Scientist: The target is a UPF0033 domain-containing protein from Alcanivoracaceae, with this sequence: MNEVIRMTKHQMSEHKVDLHVDASTLQCPLPLLKTRQALRQLRAGQLLEVIATDTGSANDIPAYLRQSCHALVRMGESKGCYYFVIRCGTQEP

The starting design is a 78-residue minibinder: SEEEVELELDERSRRLARRFGARFLLVRRRDGRYLRIRARERHRGVPKEYNVPIKSEEEARHIAKLFLDMLVEDAERQ

How does it sit?

Colleague: All the structures and outcomes here are computed, with no experimental check. The binder mainly uses its second helix. Its Ile63, Leu66, Phe67 and Met70 cover a greasy patch formed by the target's Pro29, Leu30 and Leu33. Further along, its Glu73 forms salt bridges with target Arg36 and Arg40, and its Asp74 also pairs with Arg36. Binder His62 hydrogen-bonds to target Gln37, and binder Arg77 to the backbone of Gln67. From the binder's fourth strand, Tyr50 rests on target Cys28 and Pro29. Each variant is built on and compared with the template, meaning the best design so far.

Scientist: Would alanine in place of the binder's Leu66 make binding worse or better?

Colleague: Worse, by the prediction. Leu66 lies against the target's Leu33 and Gln37, and with alanine the binder has no reliable placement. A lone methyl group probably leaves that surface uncovered.

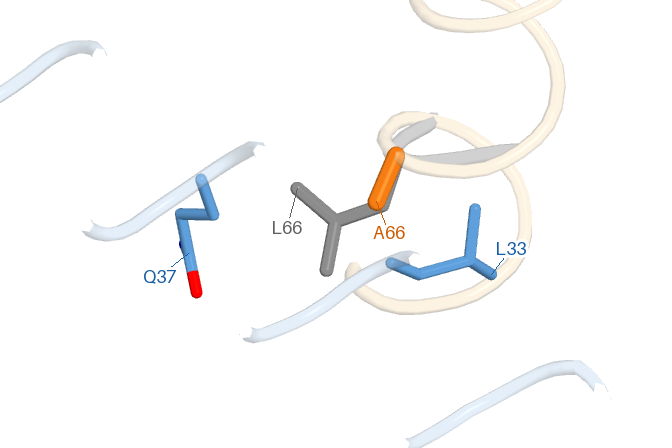
Alanine in place of Leu66 near target Leu33 and Gln37, with the variant overlaid on the earlier pose; old side chains are gray, new ones orange and target residues blue. The close-ups each come from a single predicted structure, whose polar contacts are dashed; a bond that most other predictions lack is treated as absent in the text.

Scientist: How is binding affected by methionine in place of Asp74, on the same helix?

Colleague: Very positively, as modelled. The salt bridge to target Arg36 gives way to packing against target Tyr64. Binder Met70 gains contact with target Leu32 and Tyr64, and binder Ile37 with target Pro29, though Glu73 loses its bridge to Arg40. Burying more nonpolar surface seems to outweigh the lost charge pairs. This variant becomes the template.

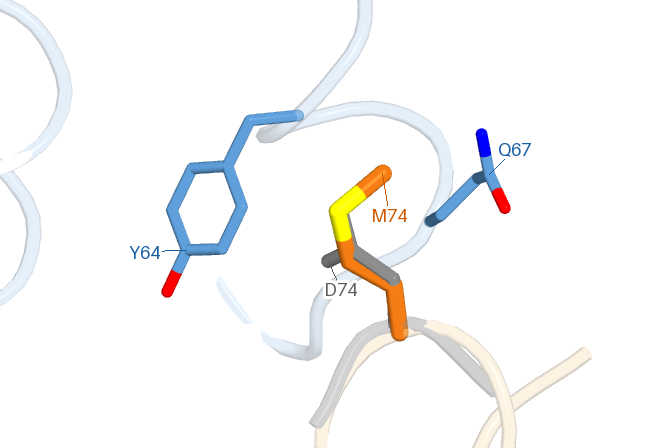
Methionine in place of Asp74 near target Tyr64 and Gln67, with the old binder overlaid on the new pose.

Scientist: Characterise the outcome of arginine in place of Tyr50, on the fourth strand.

Colleague: Impaired binding is predicted. Arginine touches the target's Cys28 and Pro29 just as tyrosine does, so the contacts alone don't explain it. A flexible, charged side chain may fit against proline less snugly than an aromatic ring.

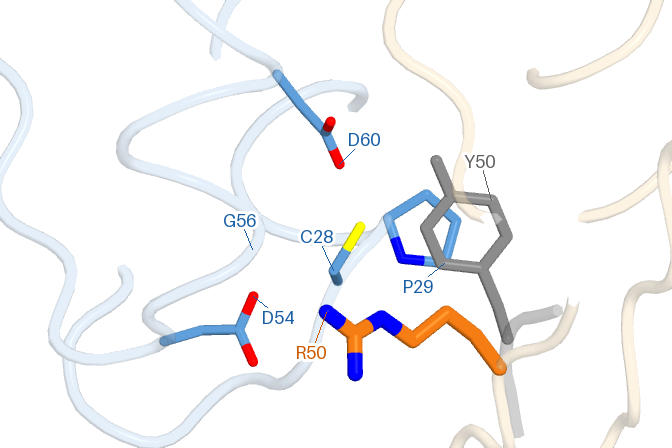
Arginine in place of Tyr50, with target residues including Cys28, Pro29 and Asp60.

Scientist: Could methionine in place of Phe67 boost affinity?

Colleague: No, predicted binding stays about level. From the second helix, Phe67 covers target Pro29 and Leu33, while methionine keeps only Pro29. Another sizeable hydrophobic side chain is apparently enough here, but with nothing gained, the template keeps phenylalanine.

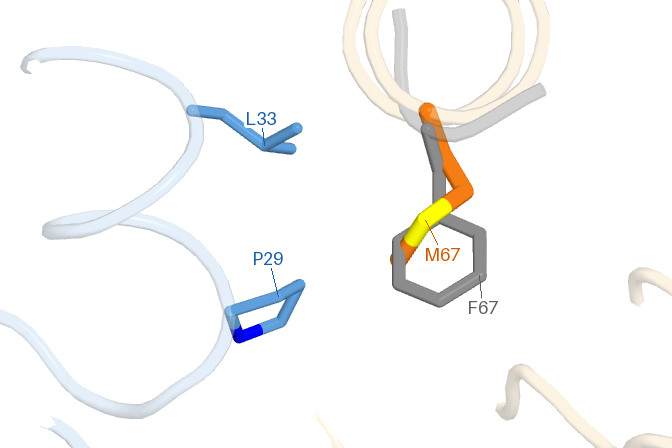
Methionine in place of Phe67, with target Pro29 and Leu33.

Scientist: Tell me if glutamate in place of Met70 compromises binding.

Colleague: Yes, severely, according to the prediction. Met70 reaches from the second helix in among the target's Leu32, Leu33, Arg36 and Tyr64. With glutamate, no trustworthy pose emerges. Despite the nearby arginine, this spot is largely nonpolar, and stripping water from a carboxylate to bury it there is probably too costly.

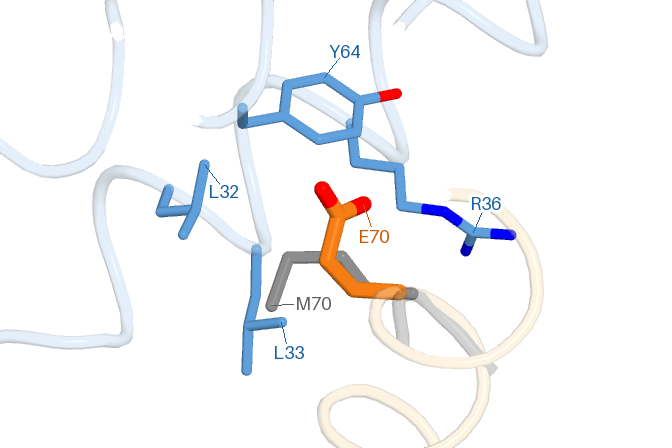
Glutamate in place of Met70 near target Leu32, Leu33, Arg36 and Tyr64, with the variant overlaid on the earlier pose.

Scientist: Give me a word or two for the effect of lysine in place of Tyr50.

Colleague: Steep decline, as computed. Lysine still touches target Cys28 but lets go of Pro29. It lacks the flat face of tyrosine's ring or arginine's guanidinium group, which may be why it fares so poorly beside the proline.

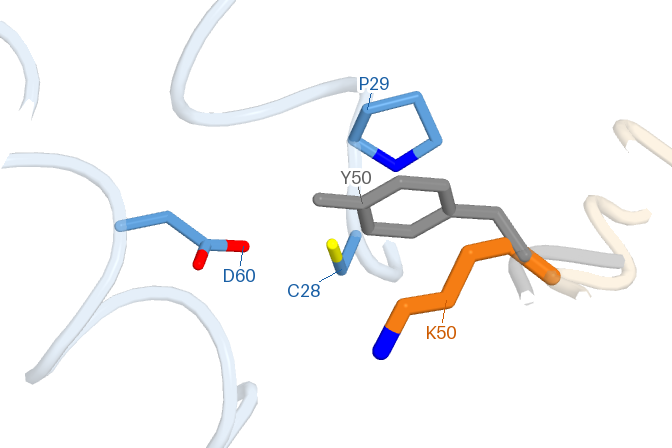
Lysine in place of Tyr50, with target Cys28, Pro29 and Asp60.

Scientist: Would aspartate in place of Glu73, on the second helix, be worse for binding or better?

Colleague: It's expected to be worse. In the template, Glu73 pairs with target Arg36 and both hydrogen-bonds to and leans on target Tyr64. Aspartate keeps the salt bridge but loses the tyrosine. Being one carbon shorter, it presumably can't reach both partners.

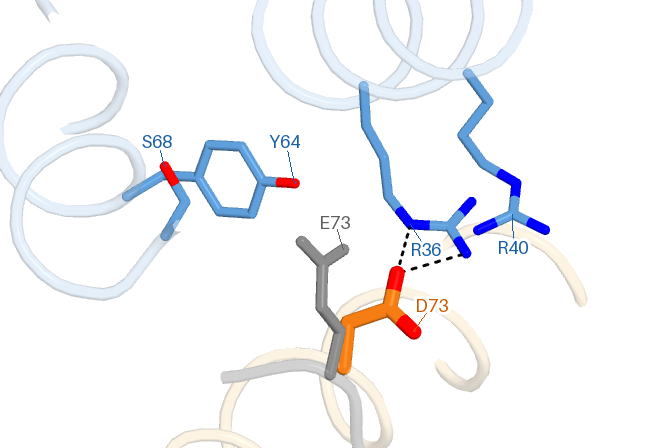
Aspartate in place of Glu73, with target Arg36, Arg40, Tyr64 and Ser68.

Scientist: What does alanine in place of Glu73 do to binding?

Colleague: The predicted effect is strongly negative. Alanine has no means of making the salt bridge to target Arg36 or the hydrogen bond to Tyr64, and the binder's position becomes uncertain. Since aspartate at least holds a pose, the acidic group looks like an anchor.

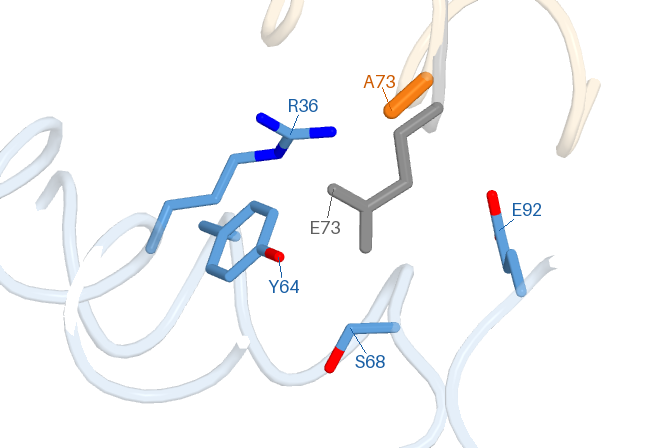
Alanine in place of Glu73, with target residues including Arg36, Tyr64 and Ser68.

Scientist: How would you characterise leucine in place of the binder's Ile37, on the third strand?

Colleague: Essentially unchanged binding, as modelled. Isoleucine sits against target Pro29, whereas leucine only grazes it. Meanwhile binder Tyr50 picks up a contact with target Asp60. Either these shifts offset each other or neither matters much. Isoleucine stays.

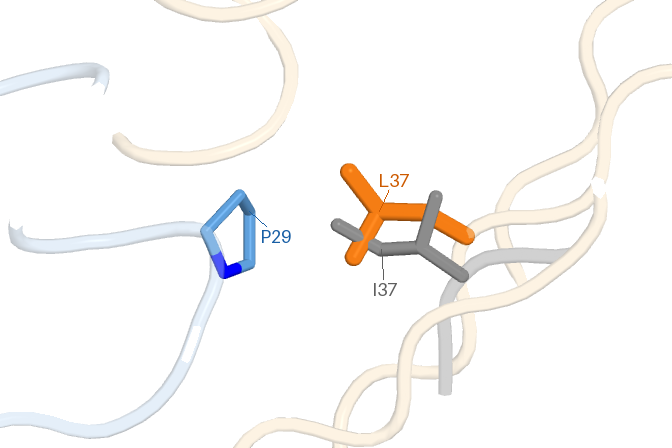
Leucine in place of Ile37, with target Pro29.

Scientist: Could phenylalanine in place of Tyr50 raise affinity?

Colleague: No, it's predicted to reduce binding sharply. The ring still meets target Cys28 and Pro29, but binder Ile37 loses target Pro29, and binder Leu66 loses target Leu33. Only a hydroxyl is missing, so that group may help set how the whole binder sits. Taken with arginine and lysine, this suggests the position needs both a flat face and a polar tip, which tyrosine combines best.

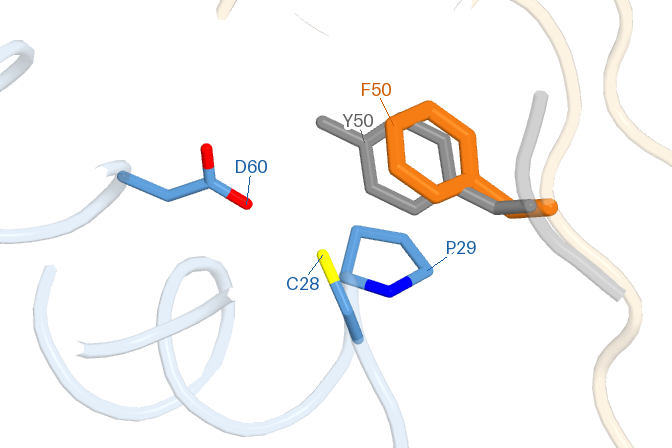
Phenylalanine in place of Tyr50, with target Cys28, Pro29 and Asp60.

Scientist: Does leucine in place of Arg77 compromise binding?

Colleague: Yes, computed binding suffers. Near the end of the second helix, the template's Arg77 lies along the target's loop residues Ser68 and Cys69. Leucine touches Gln67 instead. A long side chain with a polar end probably suits this edge of the site better than a shorter, greasy one.

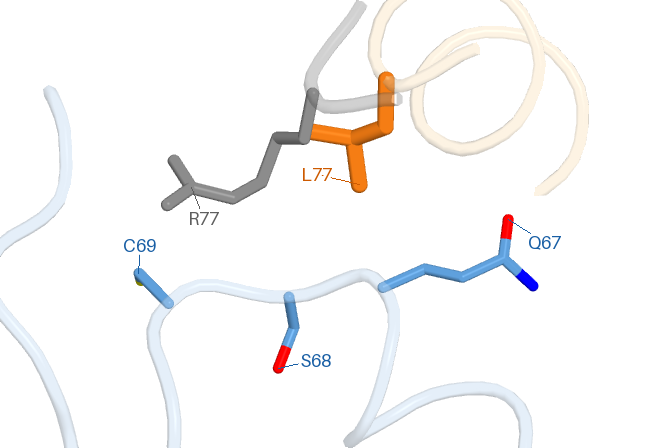
Leucine in place of Arg77, with target Gln67, Ser68 and Cys69.

Scientist: What's the consequence of methionine in place of Val52, on the fourth strand?

Colleague: Negligible, by the prediction. Valine touches target Leu30, and methionine keeps that contact while adding Pro29. Extra hydrophobic bulk seems to earn nothing here, so the edit isn't carried forward.

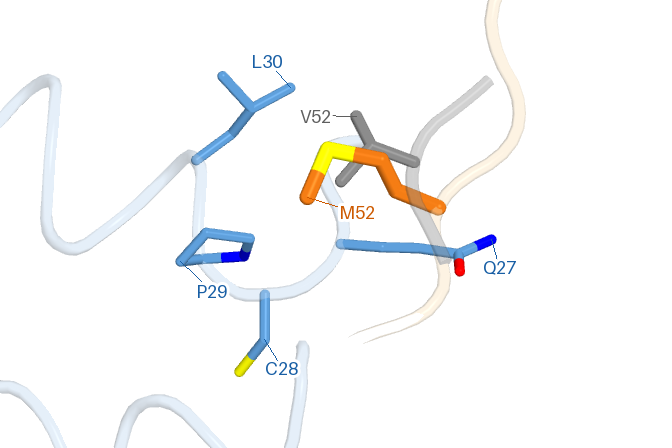
Methionine in place of Val52, with target Gln27, Cys28, Pro29 and Leu30.

Scientist: Would lysine in place of Val46, in a binder loop, help or hurt?

Colleague: Neither, as far as the prediction goes. Valine makes no consistent contact with the target, and nor does lysine, whose charged end probably stays out in water. The template is unchanged.

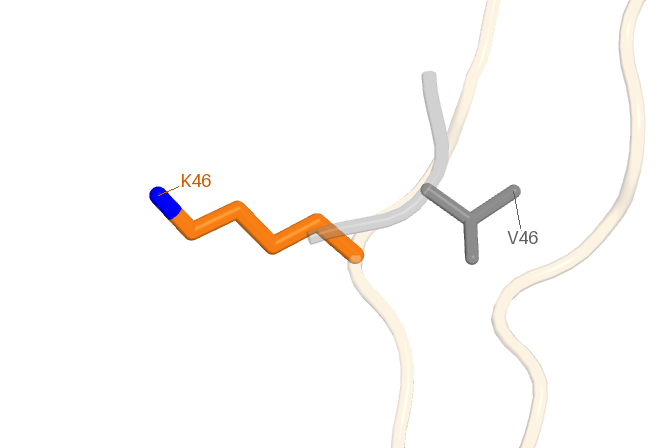
Lysine in place of Val46, with the old binder overlaid on the new pose and no target residue close enough to draw.

Scientist: How does binding respond to methionine in place of Glu73?

Colleague: Very negatively, as computed. No dependable pose is found. Methionine has the length to reach, but lacks the carboxylate that engages target Arg36 and Tyr64. Together with aspartate and alanine, it suggests that this position needs both the charge and the reach of glutamate.

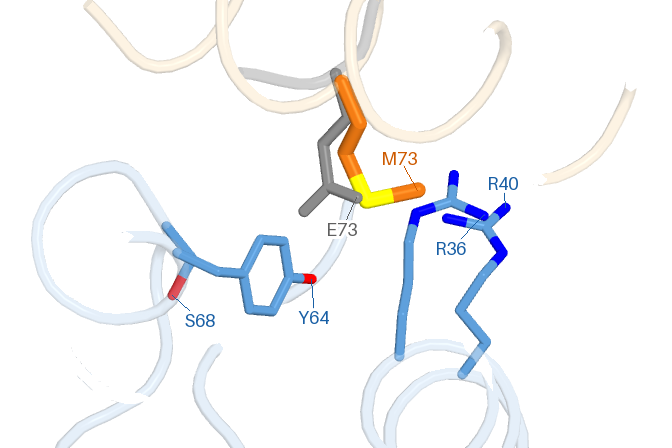
Methionine in place of Glu73 near target Arg36, Arg40, Tyr64 and Ser68, with the variant overlaid on the earlier pose.

Scientist: Characterise the outcome of threonine in place of Val52.

Colleague: Improved binding is predicted. The contact moves from target Leu30 to Pro29. Methionine also reaches Pro29 without benefit, so that alone is unlikely to be the reason. Threonine keeps valine's compact, branched shape but adds a hydroxyl, which may suit the exposed backbone of the target's loop. This is the new template.

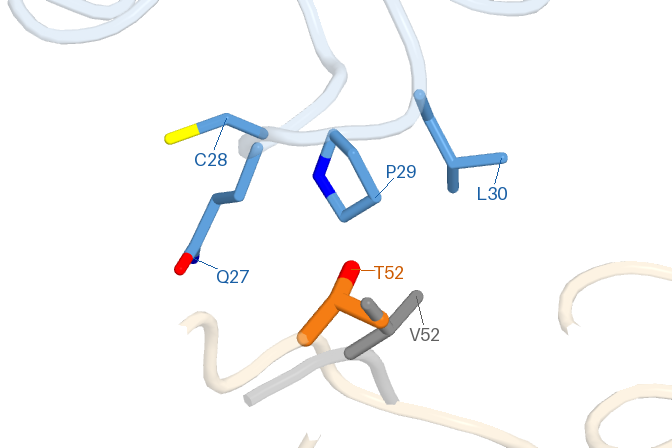
Threonine in place of Val52, with target Gln27, Cys28, Pro29 and Leu30.

Scientist: Could arginine in place of Pro53, next along the strand, strengthen binding?

Colleague: No, it's expected to stay about level. Proline rests against target Gln27, and with arginine that becomes a backbone hydrogen bond to the same residue. It looks like an even trade, and the template keeps proline.

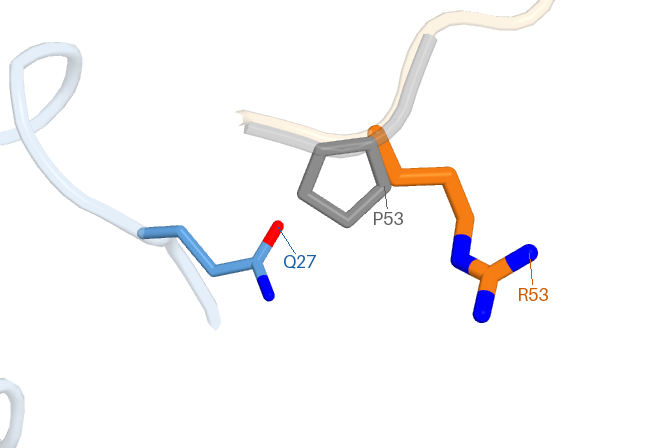
Arginine in place of Pro53, with target Gln27.

Scientist: Tell me if leucine in place of Val46 compromises binding.

Colleague: It doesn't; it strengthens it, in the prediction. Where valine has no lasting contact, leucine settles against target Asp60. Binder Gly45 gains a backbone hydrogen bond to target Asn59, and binder Arg77 adds contact with target Gln67. Lysine is longer too but doesn't engage, so reach combined with a nonpolar end probably helps seat the loop. The edit is kept.

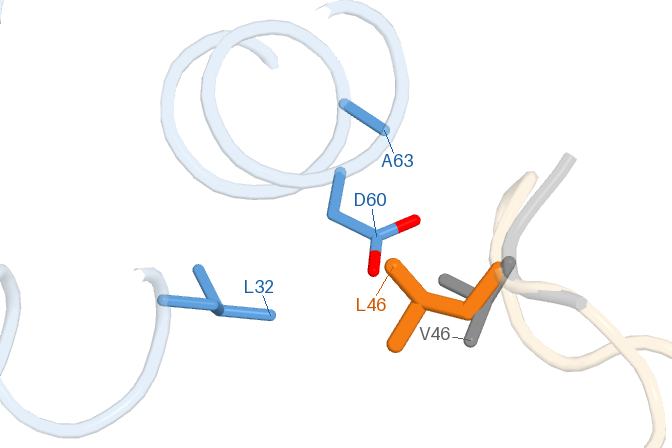
Leucine in place of Val46, with target Leu32, Asp60 and Ala63.

Scientist: Which design comes out best overall?

Colleague: The one with methionine in place of Asp74, threonine in place of Val52 and leucine in place of Val46: SEEEVELELDERSRRLARRFGARFLLVRRRDGRYLRIRARERHRGLPKEYNTPIKSEEEARHIAKLFLDMLVEMAERQ

It is predicted to bind far better than the starting design, and its interface is modelled with confidence. In this complex, binder Thr52 hydrogen-bonds to the backbone of target Gln27, and binder Tyr50 to target Asp60, which fits the idea that both hydroxyls matter.

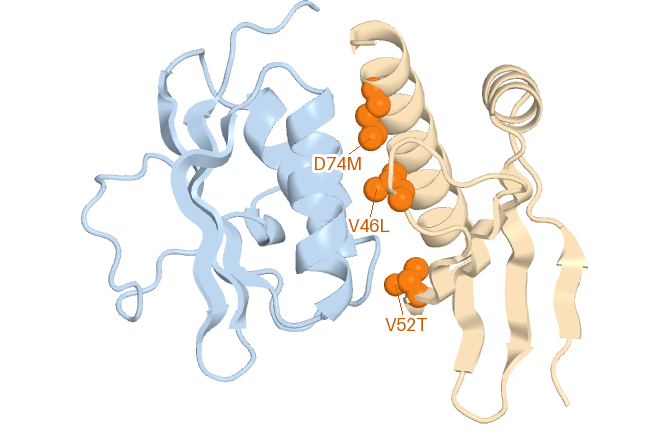
The whole final complex, with the target pale blue, the binder pale orange and the side chains that differ from the start as orange spheres.

Scientist: So what does this target want from a binder?

Colleague: The predictions favor a helix that lays sizeable hydrophobic side chains across the target's Pro29, Leu30, Leu32, Leu33 and Tyr64. Binder Ile63, Leu66, Phe67, Met70 and Met74 do that job, with methionine also tolerated at 67. Beside them, binder position 73 does best with glutamate, spanning target Arg36 and Tyr64, and position 77 with a long, polar arginine.

Away from the helix, they favor tyrosine at binder position 50 against target Cys28, Pro29 and Asp60, a small hydroxyl-bearing threonine at 52, and a nonpolar leucine at 46. Positions 37 and 53 each tolerate the alternative tried.

They argue against shrinking Leu66, putting an acid at 70 or 74, shortening or neutralising Glu73, making position 77 greasy, and giving up either the ring or the hydroxyl of Tyr50.